# Substitutions in an antibody Fv against a Bacteroidota thioesterase

Target, a thioesterase from Bacteroidota: MNKEIDRMTIDEINSACKDTFMELLGIEFTAATESSLEARMPITPKLYQPMEVVHGGALISLAESVGSAASFLLVDPDKFNVLGSSVNSQHLAPARKGTLTAKATLLVKADFKHIWDVKIEDDTGKLISISRVTNSIKPRKPEELR

Starting Fv, with each chain numbered sequentially: VH: QVQLQESGPGLVKPSETLSLTCTVSGFSFRYYRWHWVRQAPGKGLEWLGVIRYDGVSAYNTPFTSRLTISVDTSKNQFSLKLSSVTAADTAVYYCARTFNGPIDHWGQGTLVTVSS VL: EIVLTQSPDFQSVTPKEKVTITCRASQSVDSDLHWYQQKPDQSPKLLIKHVSFPVSGIPSRFSGSGSGTDFTLTINSLEAEDAATYYCQQDYSFPWTFGQGTKLEIK

Predicted structure:
């Protein structure tokens, strides 16, 4: 995110992911623009399903994580909560080794809803999955100090 | 690495105003909450109050009449003023940060002594 | 105001022993109870958040448990470097409060 308007940096986002599901999966955010967020997830055997390819749920989790963080960076978190609403995914190819890269690109920014297009590619640029991530944007109470 | 730094006079006379500033570096000033906590010599920790980047604040009950916490986002600073001090206000004063949870960063602390 | 009462106030302990520190809240704080460690001449350091979740980098010998009003910090095999004062803290409601502290010293 752009520091010009006092938003979290990539390093701050990654630090906030310590002791969370994102750390468990090895997700690391790498780049942000006004309308996109990128992350990587190194493949380890703990991400496999029994046939030793990356579990489809791990791909969905990566997509959801990037889409949710992208909405968090778009809003003032003191004034709005970002809540996951839905994820629709198409798994296009197996992945087995290397590192997955996810890029969320903003499709819809409405008053109470963000929709992100998330593409996951392997090290060769092969498209592994595509997802639509929908987040609900809800006002927080004005005096929230927590 | 420490990215919160308290500054201000180490000695304040009774009945005067204790004034401290915390300079924040390396972090966005938004997204977080900014706290003051103090510790009298040999005593425990005492939460003083919290402020948000836009000035919304809350204070510990005994301090509501004497304490002002303020923020200057253009300088990446937030400040504490405690009026009408007595020897009981001698303490190490910490600035601190939270992000949707407990205090995750503390300043190094600065000792303020209230003495004639 | 929610009062947190720790026990004991002070304990002299032998290395390798198991140490327990309790924190009792005057009313329920759900799981909004955290533990800090303060070594001599240092700032406090967050040790365990939300009752039982150690922060990154703390030794596995530290654990927390409890709910509601009764909470425990456990050090399963005390090491010399654990000599410090330990504080519980609630952020369930304002004003935030700390326990009075438990000082651990090495025998």
């Amino acid at each position: 995110m752009n520091k010009e308007i006092d938003r979290m940096t990539i390093d701050e986002i990654n630090s906030a992911c310590k002791d969370t599901f994102m750390e468990l999966l090895g997700i690391e955010f790498t780049a942000a623009t006004e309308s996109s967020l990128e992350a990587r997830m190194p493949i380890t055997p703990k991400l496999y399903q029994p046939m030793e390819v990356v579990h489809g749920g791990a791909l969905i989790s990566l997509a959801e994580s990037v889409g949710s963080a992208a909405s968090f960076l778009l809003v003032d978190p003191d004034k709005f909560n970002v809540l996951g609403s839905s994820v629709n995914s198409q798994h296009l190819a197996p992945a087995r080794k290397g590192t997955l890269t996810a890029k969320a690109t903003l499709l819809v920014k409405a008053d109470f809803k963000h929709i992100w297009d998330v593409k996951i590619e392997d090290d060769t640029g092969k498209l592994i999955s595509i997802s639509r991530v929908t987040n609900s944007i809800k006002p927080r109470k004005p005096e929230e100090l927590r | 690495q420490v990215q919160l730094q308290e500054s201000g006079p180490g000695l304040v006379k009774p009945s005067e105003t204790l004034s401290l500033t915390c300079t924040v570096s390396g972090f966005s000033f938004r997204y977080y909450r900014w706290h003051w906590v103090r510790q009298a010599p040999g005593k425990g920790l005492e939460w003083l109050g919290v402020i948000r980047y836009d000035g919304v604040s809350a204070y510990n009950t005994p301090f509501t009449s004497r304490l002002t916490i303020s923020v200057d986002t253009s300088k990446n600073q937030f400040s504490l003023k405690l009026s009408s001090v007595t020897a009981a206000d001698t303490a190490v004063y910490y600035c601190a940060r939270t992000f949707n949870g407990p205090i995750d960063h503390w300043g190094q602390g600065t000792l303020v002594t209230v003495s004639s | 105001e929610i009062v947190l009462t720790q026990s004991p106030d002070f304990q002299s302990v032998t290395p390798k022993e198991k140490v327990t520190i309790t924190c009792r809240a005057s009313q329920s704080v759900d799981s909004d109870l955290h533990w800090y460690q303060q070594k001599p001449d240092q700032s406090p350091k967050l040790l365990i958040k939300h009752v039982s979740f150690p922060v990154s980098g703390i030794p596995s010998r530290f654990s927390g448990s409890g709910s509601g009003t009764d909470f425990t910090l456990t050090i399963n095999s005390l090491e010399a470097e654990d000599a410090a004062t330990y504080y519980c803290q609630q952020d369930y409601s304002f004003p935030w409060t700390f326990g009075q502290g438990t000082k651990l010293e090495i025998k």

All structures and binding outcomes described here were predicted by computation, and none was measured in an assay.

## Trial 1: heavy Y31F

Heavy Y31F, in CDR-H1, left predicted affinity about the same and was not kept. The tyrosine had rested against target R7, M8, F72 and P77, and phenylalanine reached all but F72. Heavy S28 also lost contact with target D6. The hydroxyl therefore seemed dispensable.

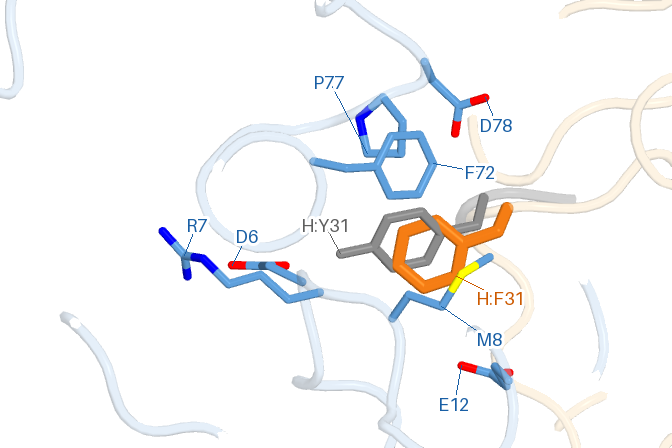
Heavy Y31F near target R7, M8, F72 and P77, with the old side chain gray, the new one orange and target residues blue. In every panel, a dashed line is a polar contact in that particular model; the text counts only contacts that most of the models share.

## Trial 2: heavy R30K

The CDR-H1 substitution heavy R30K was predicted to be harmless, and the parent stayed unchanged. Lysine still touched target D6 and D76 but lacked the arginine's salt bridge to D76, suggesting that this bridge contributed little.

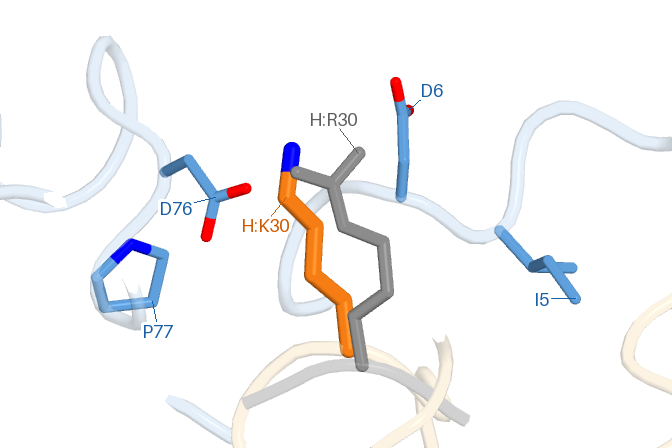
Heavy R30K beside target D6 and D76.

## Trial 3: heavy Y31I

With heavy Y31I, computed binding went down sharply, and the variant was discarded. It could not be placed reliably on the target. Since phenylalanine had been tolerated, the surface formed by target R7, M8 and P77 probably needed a flat aromatic ring, which branched isoleucine could not supply.

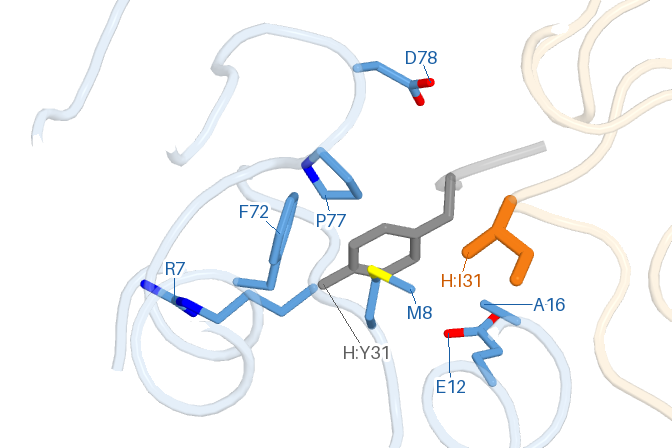
Heavy Y31I with target R7, M8, F72 and P77.

## Trial 4: heavy S28R

Heavy S28R, in CDR-H1, was computed to be neutral and was not adopted. Serine had touched target D6 and hydrogen-bonded to E12. Arginine formed a salt bridge with E12, lay along target I5, D6 and R7, and bonded to the I5 and R7 backbone. Losses elsewhere may have offset these gains: heavy Y31 left target F72, and heavy Y32 and Y53 lost hydrogen bonds to target E12 and D76, respectively.

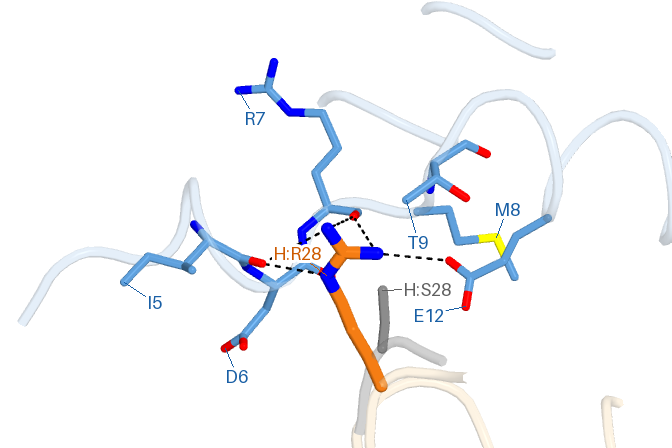
Heavy S28R alongside target I5, D6, R7 and E12.

## Trial 5: heavy N100Y

Predicted affinity was higher with heavy N100Y, in CDR-H3, and this variant became the parent. Asparagine had only grazed target R140 and R146, whereas tyrosine packed against target F72 and hydrogen-bonded to R140. Light S56 also gained a hydrogen bond to target D19. The larger ring plausibly filled space that asparagine had left open.

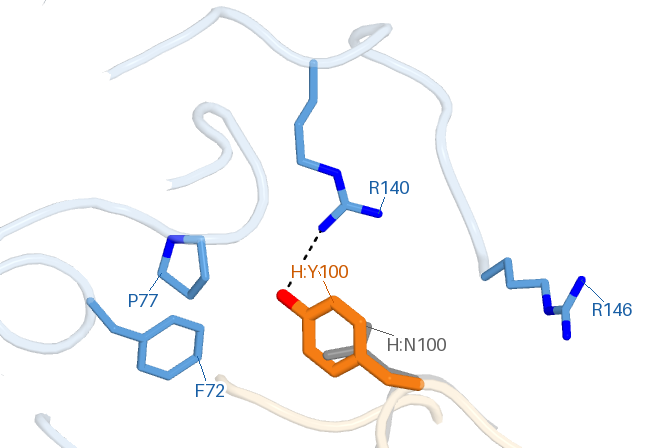
Heavy N100Y among target F72, R140 and R146.

## Trial 6: heavy Y53K

Heavy Y53K, in CDR-H2, was computed to be favorable and was carried forward. The parent's tyrosine had merely leaned on target D78, while lysine formed salt bridges with both D76 and D78. Matching this acidic pair apparently outweighed the costs, which included loss of the bridge from heavy R30 to D76 and the approach of acidic heavy D54 to D78.

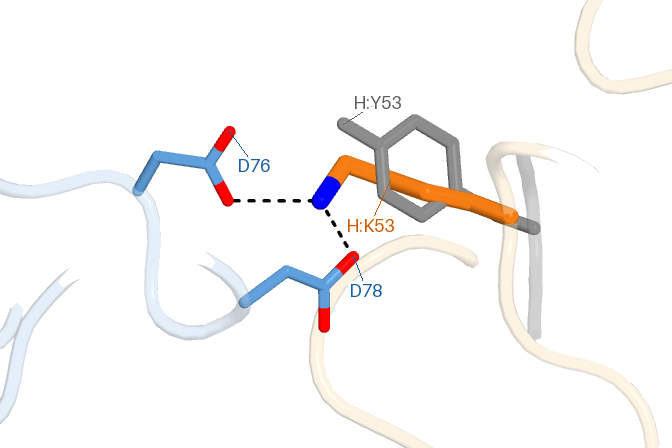
Heavy Y53K facing target D76 and D78.

## Trial 7: heavy S28T/V56I and light V55K/F94Y

The combination of heavy S28T/V56I and light V55K/F94Y was superior by the score and became the parent. Heavy T28 kept the serine's hydrogen bonds to target E12, and added packing against target D6 and R7 and a bond to the R7 backbone. The other sites kept their partners: heavy I56 (CDR-H2) lay against target E143 and L145, light Y94 (CDR-L3) met L145, and light K55 (CDR-L2) hardly reached target D19.

Among other shifts, heavy R52 gained a salt bridge to target D78, and heavy Y100 reached target R146. Although T28 changed its contacts the most, no substitution was tested alone, so none could be credited.

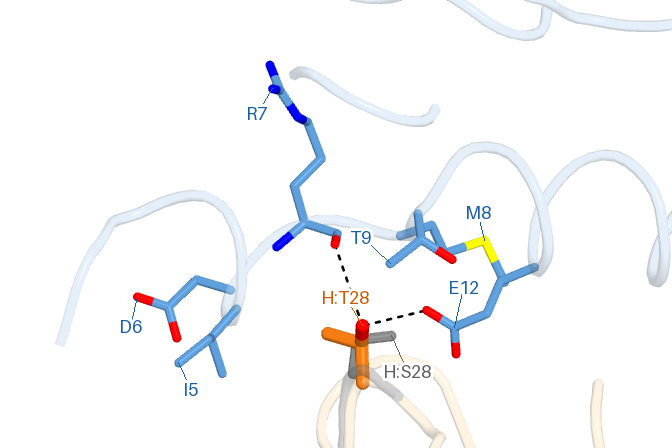
Heavy S28T near target D6, R7 and E12.

## Trial 8: heavy R33E/K53H/S57T/A58R

Heavy R33E/K53H/S57T/A58R, spanning CDR-H1 and CDR-H2, was predicted to be harmful and was rejected. Heavy E33 still touched target L145 and R146 but lacked the arginine's salt bridge to target D78. Heavy H53 offered a hydrogen bond to D78 in place of the lysine's bridges. Heavy T57 made no stable contact, while heavy R58 settled against L145 and heavy V50 left it. Reduced positive charge beside target D76 and D78 was a likely cause, though the substitutions were not separated.

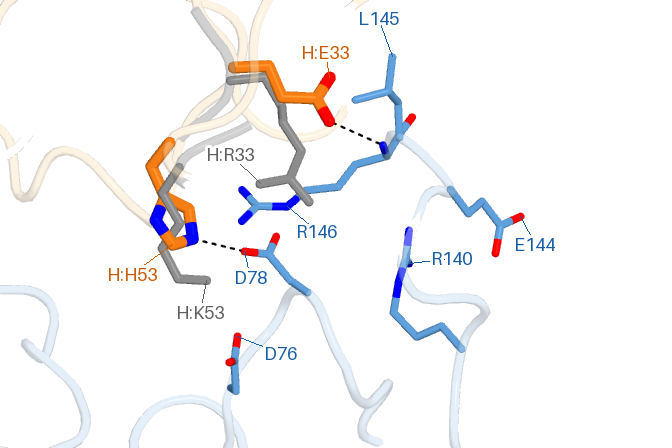
Heavy R33E/K53H with target D76, D78, L145 and R146.

## Trial 9: heavy Y100E

Predicted affinity was far lower with heavy Y100E, so the parent was retained. Tyrosine had packed against target F72 and R146, and no dependable binding arrangement emerged for glutamate. Despite the nearby target arginines, a negative charge seemed a poor replacement for a ring beside hydrophobic F72.

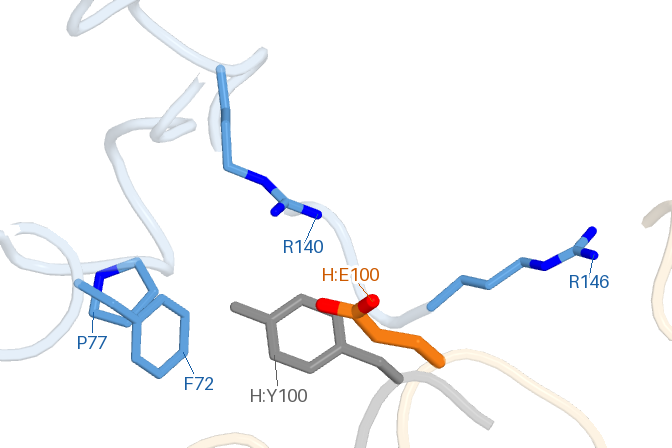
Heavy Y100E near target F72, R140 and R146.

## Trial 10: light K49N

Computed binding held steady with the framework substitution light K49N, which was not kept. Asparagine gave up the lysine's packing and salt bridge with target D19. Light K55 formed its own bridge to D19, however, and may have compensated.

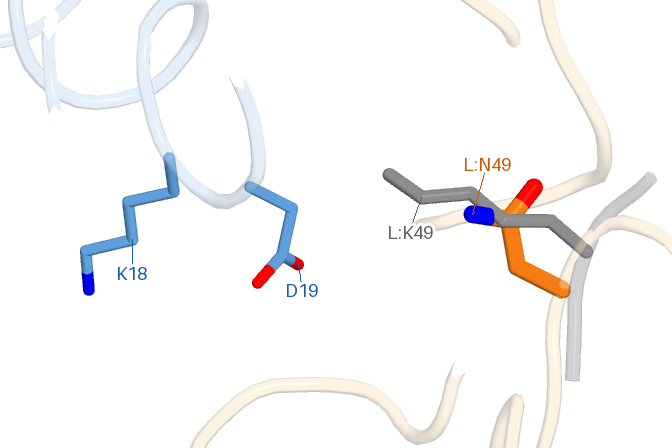
Light K49N beside target K18 and D19.

## Trial 11: heavy F99E

Heavy F99E, in CDR-H3, was inferior to the parent by the score and was dropped. Phenylalanine had covered target M8, A16 and F72. Glutamate found no lasting partner, and the Fv sat differently on the target, consistent with a charged group being unsuited to this nonpolar patch.

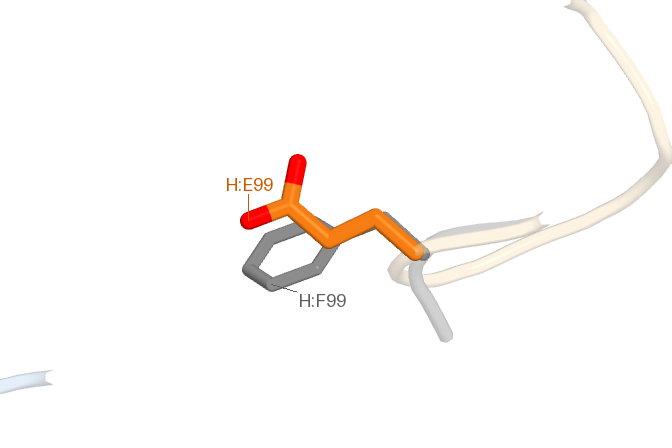
Heavy F99E, with the parent superimposed on the new pose and no target residue near enough to draw.

## Trial 12: heavy Y32H/A58P and light K55R/S56R

Together, heavy Y32H/A58P and light K55R/S56R were computed to be strongly unfavorable, and the parent stood. Heavy Y32 (CDR-H1) had packed against target M8 and E12 and hydrogen-bonded to E12, while the light S56 backbone had bonded to target D19. Heavy A58 and light K55 had been peripheral. The variant's placement was too uncertain for contacts to explain the decline or assign it to one substitution.

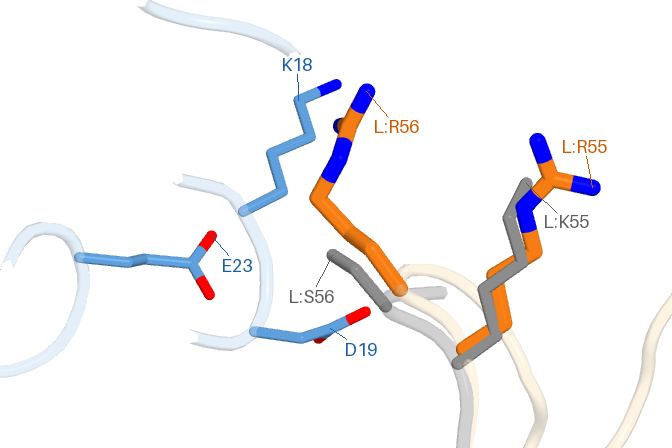
Light K55R/S56R near target K18, D19 and E23, with the variant superimposed on the parent's pose.

## Trial 13: heavy R52F

Heavy R52F, in CDR-H2, was predicted to be very harmful and was not retained. Arginine had formed a salt bridge with target D78 and hydrogen bonds to the backbone of target P142 and E144. Phenylalanine packed against target D78, L145 and R146 but could make none of those polar bonds, which probably explained the drop. Heavy R30 and Y32 also lost hydrogen bonds to the target.

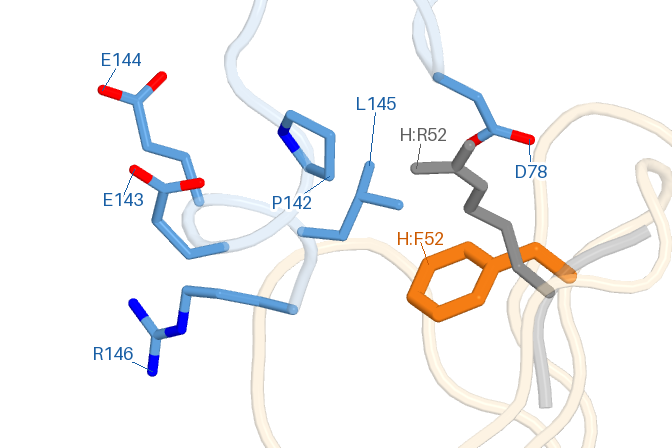
Heavy R52F among target D78, P142, E144, L145 and R146.

## Trial 14: heavy F27I/R30Q/Y32K and light K49D

Computed binding went down steeply with heavy F27I/R30Q/Y32K and light K49D, and the variant was set aside. The Fv adopted another orientation, in which heavy Q30 met target E12 and S15 instead of D6, and light D49 paired with target R146 instead of D19. Heavy I27 and K32 had no consistent contacts. Removing the heavy Y32 ring and placing an acid opposite target D19 may both have disfavored the earlier orientation, but neither effect was isolated.

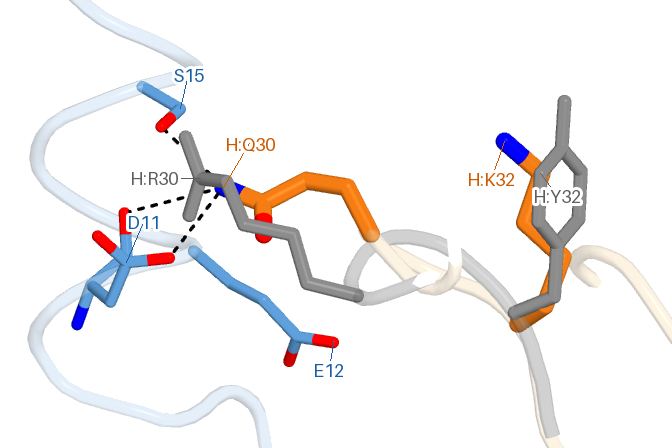
Heavy R30Q/Y32K near target D11, E12 and S15, with the parent superimposed on the new pose.

## Resulting design and target preferences

The best design overall came from trial 7: VH: QVQLQESGPGLVKPSETLSLTCTVSGFTFRYYRWHWVRQAPGKGLEWLGVIRKDGISAYNTPFTSRLTISVDTSKNQFSLKLSSVTAADTAVYYCARTFYGPIDHWGQGTLVTVSS VL: EIVLTQSPDFQSVTPKEKVTITCRASQSVDSDLHWYQQKPDQSPKLLIKHVSFPKSGIPSRFSGSGSGTDFTLTINSLEAEDAATYYCQQDYSYPWTFGQGTKLEIK

It carried heavy S28T/Y53K/V56I/N100Y and light V55K/F94Y. Its predicted affinity was far higher than that of the starting Fv, and its interface was modelled with confidence.

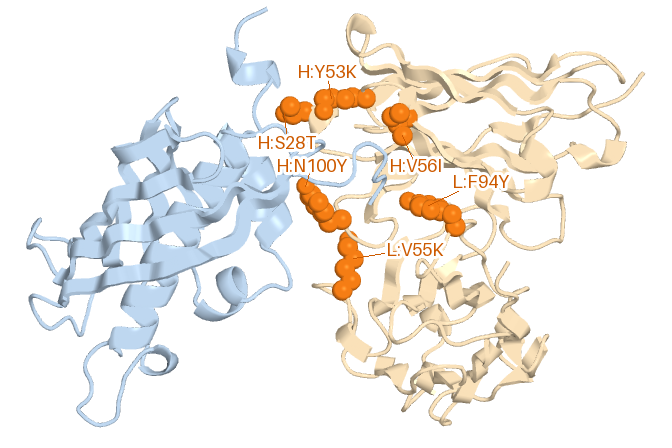
The whole final complex, with the target pale blue, the Fv pale orange and side chains that differ from the start as orange spheres.

The predictions favored aromatic residues at heavy 31, 99 and 100, over the largely nonpolar surface around target M8 and F72. They also favored positive charge facing target D76 and D78, supplied by heavy R52, K53 and probably R33, with R52 also bonding to the backbone of the target's C-terminal tail. Less direct evidence supported hydrogen-bond donors at heavy 28 and 32 for target E12, hydrophobic or aromatic residues at heavy 50 and 56 and light 94 around target L145, and a light-chain lysine within reach of target D19.

Heavy Y31F, R30K and S28R and light K49N were each tolerated without predicted gain. The predictions disfavored isoleucine at heavy 31, glutamate at heavy 99 or 100, phenylalanine at heavy 52, and a combination that stripped positive charge from beside the target's acidic loop.